Nanobody variants against a bacterial pterin dehydratase

The target is a putative pterin-4-alpha-carbinolamine dehydratase from bacteria. Its binding site combines a helical face, bearing both hydrophobic and charged side chains, with a strand at the end of the chain and a few residues near the beginning.

Target sequence: MSKLSERMSKPQPAGTPPLAQAKIDEYLKQVPGWEHRDGAIRKTYSFKNYYETVAFVNMVAWIAHREDHHPEMLMGYNKCQVAWNTHSVGGISMNDFICAAKIESLCLI

Starting nanobody sequence: EVQLVESGGGLVQPGRSLTLSCAASGSIFSDYIDGWYRQAPGKQRELVAAVVPKLKMTADSVKGRFTISRDNAKNSIYLQMNSLRPEDTALYYCARVLLADLNKEYWGQGTQVTVSS

The two are predicted to dock like this:
């Protein structure tokens, strides 16, 4: 079974429903620190300074570009909240978890 | 007009090291994100390491073994790969994306790394 971070986001067919809460709870166990809140899966990352925060935002933007699936990001001086949802299904889809997992598969060095 | 050419791949035994090089040509007045991706047979292309100004990141699967670096004077991007394992076998791609416009994404043709006894 492949890891979520190794999967590719795919367009959702018309009429695809959002993930049921039980599935959301199951996948949340695979992305530590992410929570389902206010219609999205969310995590806030902390950094040493503004430059690290901007660099992280740029890396997430590149992931989003590659996946053709885009988050909301709220950045401050040393924090960035990343939020994924899928408007075409009206909720959370597998793509949201794939993208969250891709972020989690990276570490700062 | 940006062009990327990878080199340094080859067949190596497990536990050995390789250095991949990526020669970038073409210039603009801007900053880039540079990265190394890999694609093993039957798998999706995955990011292995990336560098932006003042920050480097690697995939957890290669943490402590692979290091990306960038030499702006030589317009070159490197991937140092230590303690190679058979699961690191893949076609390795250098990629560069313009920070000001993510649609300006450039890829090399790839260099094969094979780790086998």
């Amino acid at each position: 079974m492949s890891k979520l971070s190794e999967r590719m986001s795919k367009p959702q067919p018309a009429g695809t429903p959002p993930l049921a809460q039980a599935k959301i709870d199951e996948y949340l166990k695979q992305v530590p620190g992410w929570e389902h809140r206010d219609g999205a899966i969310r995590k806030t990352y902390s950094f040493k300074n503004y430059y690290e925060t901007v660099a992280f935002v740029n890396m997430v933007a590149w992931i989003a570009h590659r996946e053709d699936h885009h988050p909301e990001m709220l950045m401050g001086y040393n924090k960035c909240q990343v939020a994924w949802n899928t408007h075409s299904v009206g909720g959370i889809s597998m793509n949201d978890f794939i993208c969250a997992a891709k972020i989690e598969s990276l570490c700062l060095i | 007009e940006v062009q990327l050419v990878e080199s340094g791949g080859g067949l190596v035994q497990p536990g050995r090291s390789l250095t991949l090089s990526c020669a970038a040509s073409g210039s603009i007045f801007s900053d880039y994100i540079d990265g190394w991706y890999r694609q093993a047979p039957g798998k999706q292309r995955e990011l292995v390491a990336a560098v932006v100004p003042k920050l480097k990141m690697t995939a957890d699967s290669v943490k402590g073994r692979f290091t990306i670096s960038r030499d702006n004077a030589k317009n070159s991007i490197y991937l140092q790969m230590n303690s190679l394992r058979p699961e690191d076998t893949a076609l390795y791609y250098c990629a560069r994306v313009l920070l000001a416009d993510l649609n300006k994404e450039y890829w090399g043709q790839g260099t094969q790394v094979t780790v086998s006894s």

All structures here are computer models, and the effects on binding are predicted from them, not measured. Numbering runs sequentially along each chain, without an antibody scheme. Target residues are labelled as such, and all others belong to the nanobody, whose binding loops are CDR1, CDR2 and CDR3. Each design is compared with the working design, the best so far, which is initially the starting sequence.

The first change is Lys56Glu in CDR2, where the lysine rests against target Ile109 and shares a backbone hydrogen bond with it. Relative to the working design, predicted binding deteriorates. The variant has no reliable modelled pose, so the contacts cannot explain the cost of reversing this charge.

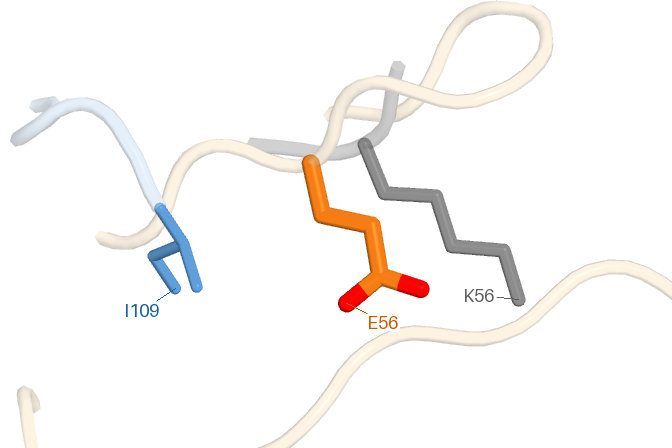
Lys56Glu beside target Ile109, with the old side chain gray, the new one orange and the target blue, as in all close-ups. Throughout, dashed lines are the polar contacts of just the one model drawn; only those that persist from model to model count as bonds in the text.

Ile33Thr and Met57Trp come together. Ile33 in CDR1 touches target Asn58 and Trp62, while Met57 in CDR2 touches target Met59, Leu106 and Leu108. The nanobody is now expected to bind less readily, and its placement is uncertain. Lost hydrophobic contact at 33 or crowding at 57 could be responsible.

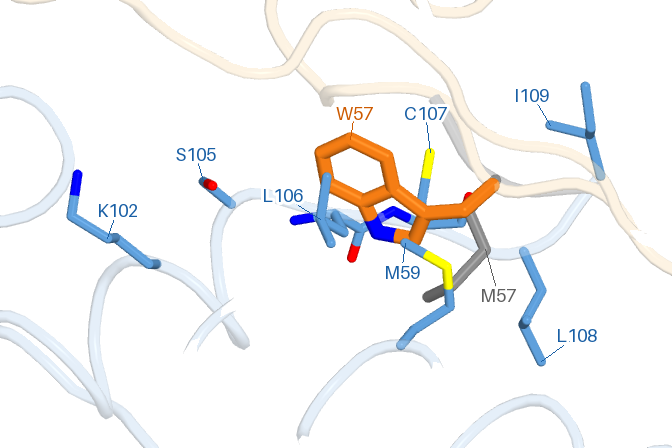
Met57Trp laid onto the earlier pose, with target Met59, Lys102 and Ser105 through Ile109.

Leu102Ile alters a CDR3 residue that lies against target Ala61 and His65 and hydrogen-bonds to that histidine through its backbone. The change makes no appreciable difference to predicted binding and is not kept. Isoleucine loses the hydrogen bond but retains both packing partners and adds target Trp62, suggesting that a similarly sized hydrophobic residue can serve here.

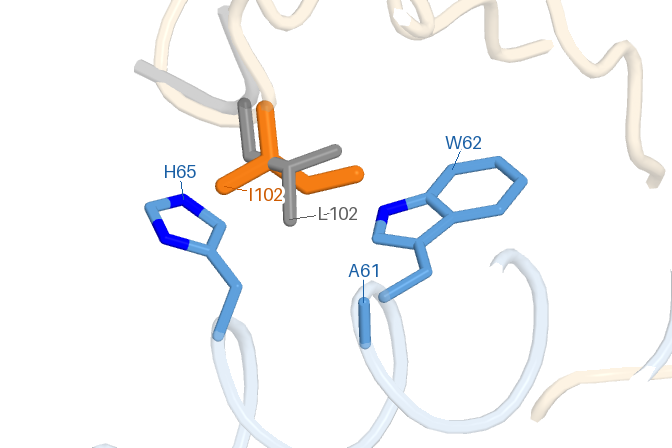
Leu102Ile with target Ala61, Trp62 and His65.

Thr58Ala trims a CDR2 residue whose backbone pairs with that of target Cys107. With alanine in place, the nanobody is predicted to bind more tightly, and this becomes the working design. The backbone bond survives, and Ala58 also touches target Ile109. A smaller side chain may let the loop settle against the end of the target strand.

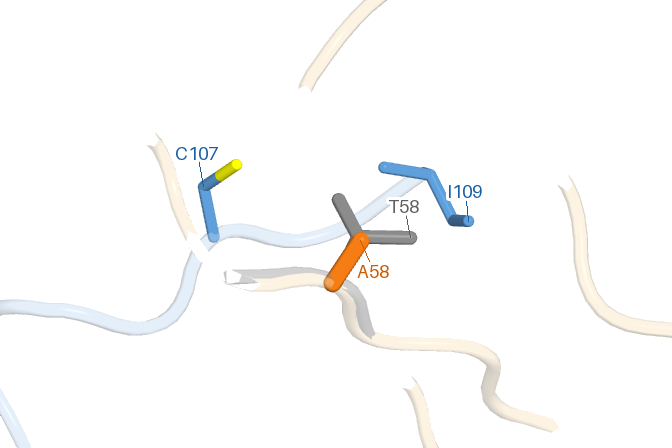
Thr58Ala with target Cys107 and Ile109.

Val52Ile enlarges a CDR2 side chain that sits on target Ala55 and Met59. Predicted affinity is essentially unaltered, so valine stays. Isoleucine touches only the alanine, and its extra carbon appears to add nothing useful against the helix.

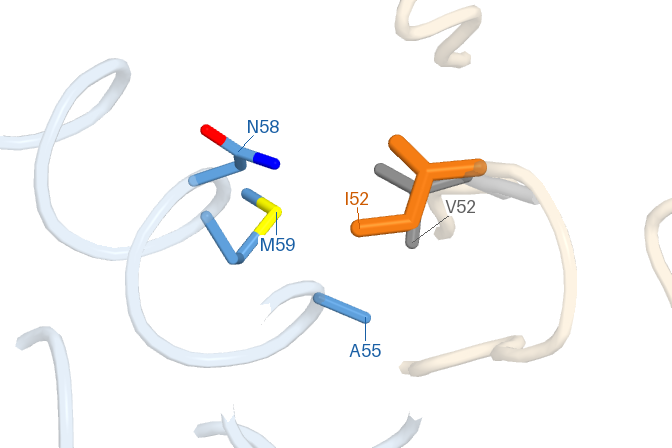
Val52Ile with target Ala55, Asn58 and Met59.

Val52Trp replaces the same valine, while Ala58Leu replaces the alanine beside target Cys107 and Ile109. Computed binding falls below that of the working design. No dependable pose emerges. Both changes add bulk close to the target, so crowding is plausible, but neither can be singled out.

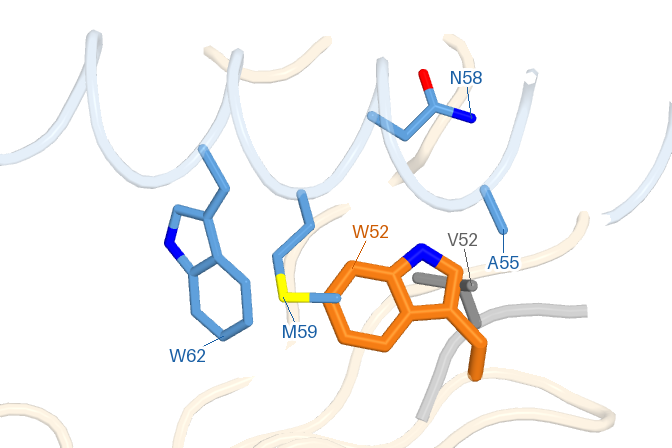
Val52Trp with target Ala55, Asn58, Met59 and Trp62.

Leu102Ala removes most of the side chain lying on target Ala61 and His65. The nanobody is now predicted to engage the target less readily. Its new contacts are uncertain, but the contrast with isoleucine suggests that a methyl group is too small to cover this patch.

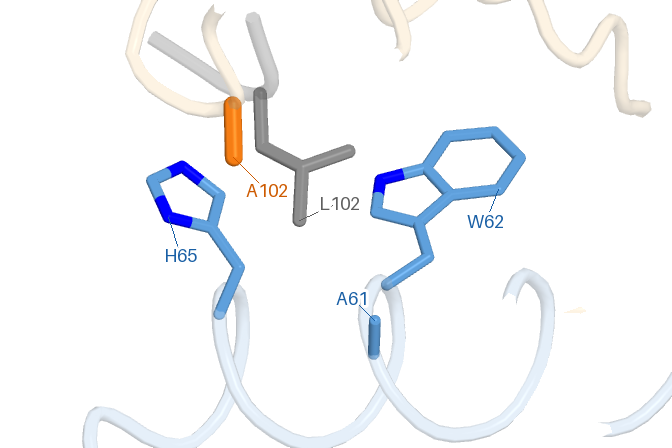
Leu102Ala with target Ala61, Trp62 and His65.

Val52Asn and Leu99Thr introduce polar groups where Val52 touches target Ala55 and Met59 and where Leu99, in CDR3, touches target Asn58. Together they make the nanobody bind far better in the prediction, and both enter the working design. Asn52 keeps the valine's contacts and adds a hydrogen bond to the backbone of target Ala55. Thr99 still meets target Asn58, and Ile33 now reaches target Met59. The new bond may anchor CDR2, and threonine may suit its polar neighbor better than leucine does, but the credit belongs to the pair.

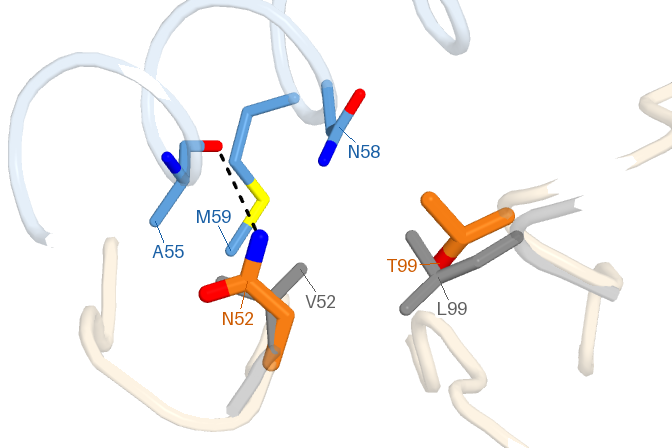
Val52Asn and Leu99Thr with target Ala55, Asn58 and Met59.

Glu105Arg reverses a charge in CDR3. In the working design, the glutamate forms a salt bridge with target Arg66 and a hydrogen bond with target Trp62. Once arginine replaces it, the nanobody is expected to bind far more loosely. There is no trustworthy pose, but arginine cannot preserve the salt bridge and would probably repel target Arg66.

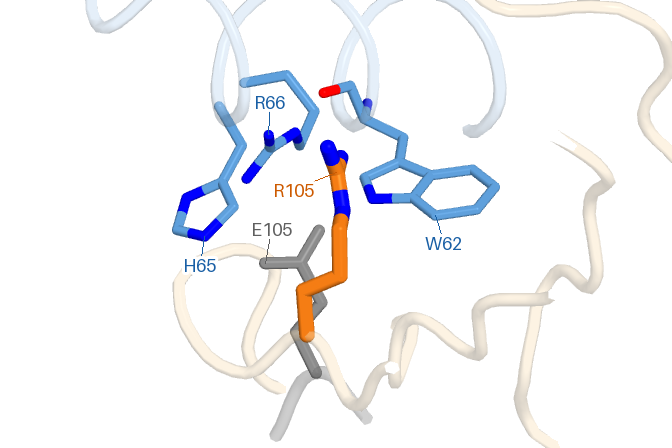
Glu105Arg laid onto the earlier pose, with target Trp62, His65 and Arg66.

Val97Leu and Leu102Gln both alter CDR3, where Val97 touches target Trp62 and Leu102 covers target Ala61 and His65. Predicted affinity is severely compromised. Leu97 still meets the tryptophan, but Gln102 makes no lasting contact, and Glu105 loses its hydrogen bond to target Trp62. Losing the hydrophobic contact at 102 is a likely cause, although the larger residue at 97 may contribute.

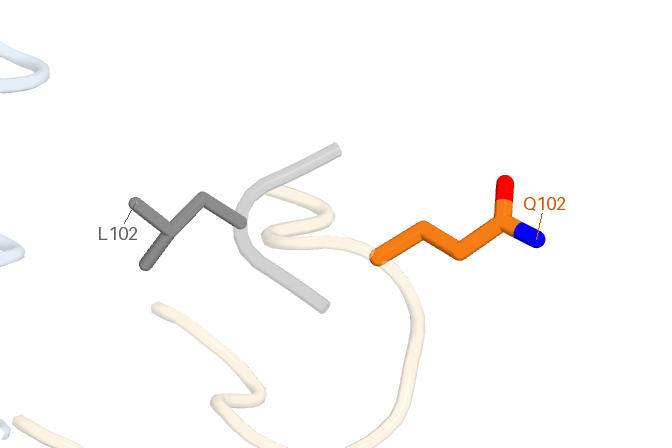
Leu102Gln with the old binder laid onto the new pose and no target residue near enough to be drawn.

Ala59Phe enlarges a CDR2 residue that only grazes target Ser105 and Leu106, and Leu102His replaces the leucine beside target His65. Against the working design, modelled binding deteriorates sharply. The nanobody cannot be placed with confidence. A ring at 59 may not fit beside the strand, or histidine may be too polar for position 102.

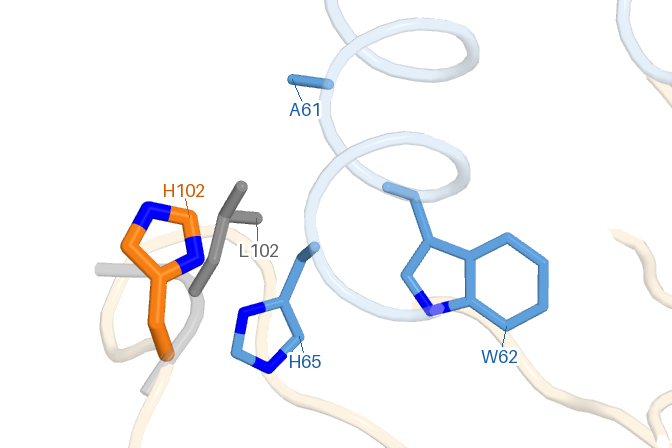
Leu102His with target Ala61, Trp62 and His65.

Ala58Trp and Ala59Tyr put aromatic rings on adjacent positions, the first touching target Cys107 and Ile109 and the second brushing target Ser105 and Leu106. The nanobody is now predicted to bind much less readily. Without a reliable pose the reason is tentative, but large rings could keep the two backbones from pairing.

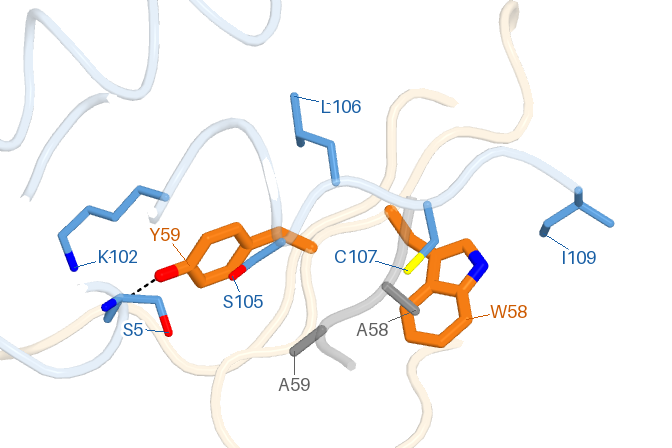
Ala58Trp and Ala59Tyr with target Ser5, Lys102, Ser105, Leu106, Cys107 and Ile109.

Lys56Asp places a short acidic side chain where lysine meets target Ile109. This makes computed binding far worse. Asp56 keeps both the backbone bond and the packing, and the only contact lost is between Asn52 and target Met59, which hardly explains so large a drop. Since glutamate also fares poorly here, negative charge may be the problem, perhaps because target Ile109 ends the chain shown and would carry a carboxylate.

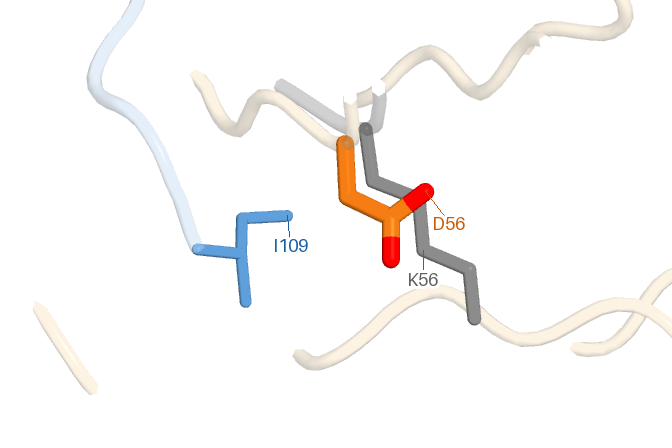
Lys56Asp with target Ile109.

Lys56Asn and Leu102Val remove the charge beside target Ile109 and shorten the side chain on target Ala61 and His65. With both in place, the nanobody is expected to bind more loosely. Asn56 still touches target Ile109, but its backbone bond moves to target Cys107, and neighboring CDR2 contacts rearrange. Val102 reaches only target His65. Either the missing charge or the reduced coverage of the helix could account for the decline.

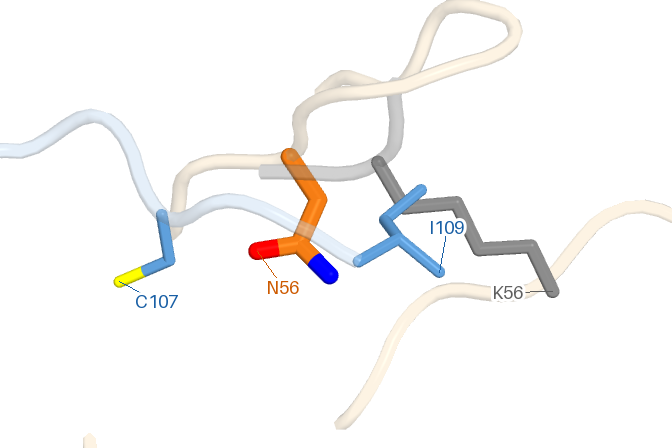
Lys56Asn with target Cys107 and Ile109.

Asn103Gln lengthens a CDR3 residue that makes only glancing contact with target His65. Predicted affinity is improved, and the change joins the working design. Gln103 has no persistent target contact, so the benefit seems indirect. Lys54 gains a backbone bond with target Ile109 and contact with target Ala55, Leu55 reaches target Met59, and Arg45 no longer sits near the like charge of target Arg66. Some other packing is lost, and the contacts do not show how glutamine produces these shifts.

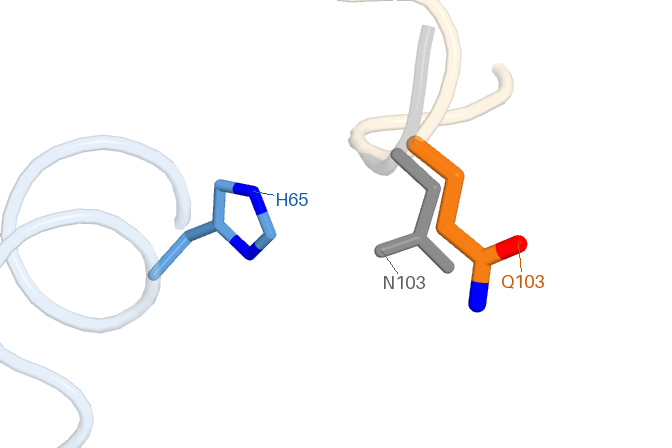
Asn103Gln with target His65.

Glu105Trp replaces the glutamate that bonds to target Trp62 and Arg66. Compared with the working design, predicted binding drops steeply. Tryptophan lies against both residues but forms neither the hydrogen bond nor the salt bridge, and Ile33, Ala50 and Ala95 each lose contact with part of the helix. Taken with the arginine result, this suggests that the carboxylate supplies something packing cannot replace.

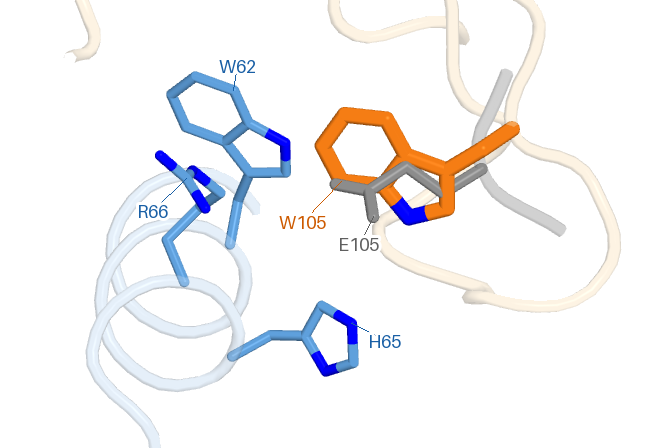
Glu105Trp with target Trp62, His65 and Arg66.

Thr99Ala and Leu102Phe shrink the residue on target Asn58 and enlarge the one on target Ala61 and His65. The modelled nanobody now binds less readily. Ala99 keeps its contact, while Phe102 adds target Trp62 and loses the backbone hydrogen bond. Isoleucine makes the same trade at 102 without penalty, so the cause may lie in the ring's shape or the loss of threonine.

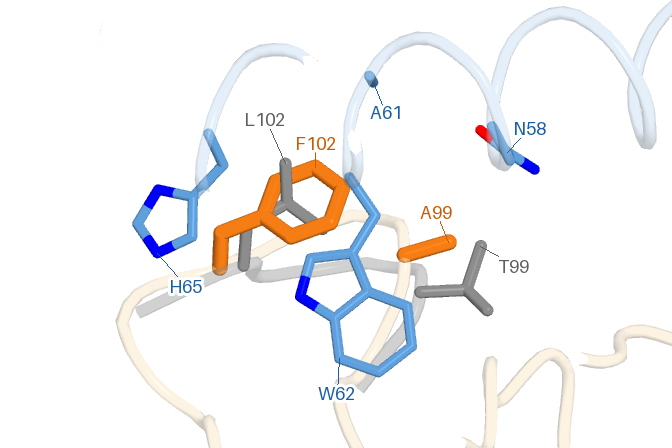
Leu102Phe and Thr99Ala with target Asn58, Ala61, Trp62 and His65.

Asn52Gln and Leu55Phe enlarge two CDR2 residues. Asn52 bonds to the backbone of target Ala55 and touches target Met59, while Leu55 nestles among target Phe56, Met59, Cys107 and Leu108. The pair makes predicted binding worse. Gln52 preserves the asparagine's contacts, and Phe55 gains target Phe47 and Ala55 while losing target Cys107. Farther away, Ile33, Tyr37 and Gln44 lose contacts as Leu47 and Met57 gain them, so the added bulk may shift the whole nanobody into a less favorable fit.

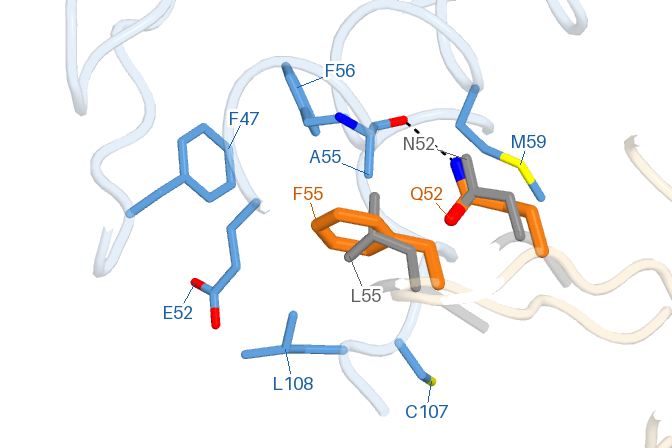
Leu55Phe and Asn52Gln with target Phe47, Glu52, Ala55, Phe56, Met59, Cys107 and Leu108.

The best design in the series carries Val52Asn, Thr58Ala, Leu99Thr and Asn103Gln. It is predicted to bind far better than the start, and its interface is modelled with confidence.

Final nanobody sequence: EVQLVESGGGLVQPGRSLTLSCAASGSIFSDYIDGWYRQAPGKQRELVAAVNPKLKMAADSVKGRFTISRDNAKNSIYLQMNSLRPEDTALYYCARVLTADLQKEYWGQGTQVTVSS

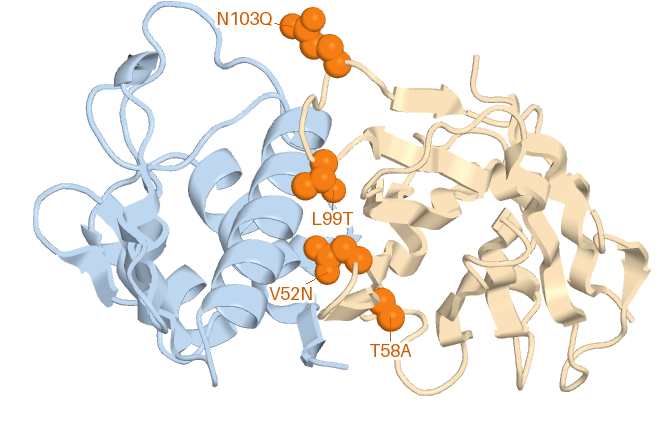
The final complex, with the target pale blue, the nanobody pale orange and side chains that differ from the start as orange spheres.

On the target's helical face, the predictions favor hydrophobic cover with well-placed polar groups. Ile33, Tyr37, Ala95 and Val97 surround target Trp62, while Glu105 bonds to it and pairs with target Arg66. Replacing that glutamate with a basic or aromatic residue is very costly. Position 102 does best with leucine or isoleucine against target Ala61 and His65. Alanine is worse there, as are the paired changes that include valine, a polar residue or a ring. Asn52 and Thr99 are favored together near target Ala55, Asn58 and Met59, and glutamine is favored at 103 despite its lack of direct contact.

Along the target's terminal strand, the predictions favor close backbone pairing, made in the final design by Lys54 and Lys56 with target Ile109 and Cys107, with Leu55 and Met57 providing hydrophobic packing alongside. They favor keeping lysine at 56 and avoiding an acid there. They also favor alanine at 58 and 59, since every design that adds a large side chain at either position is predicted to bind worse, although each of those carries a second change.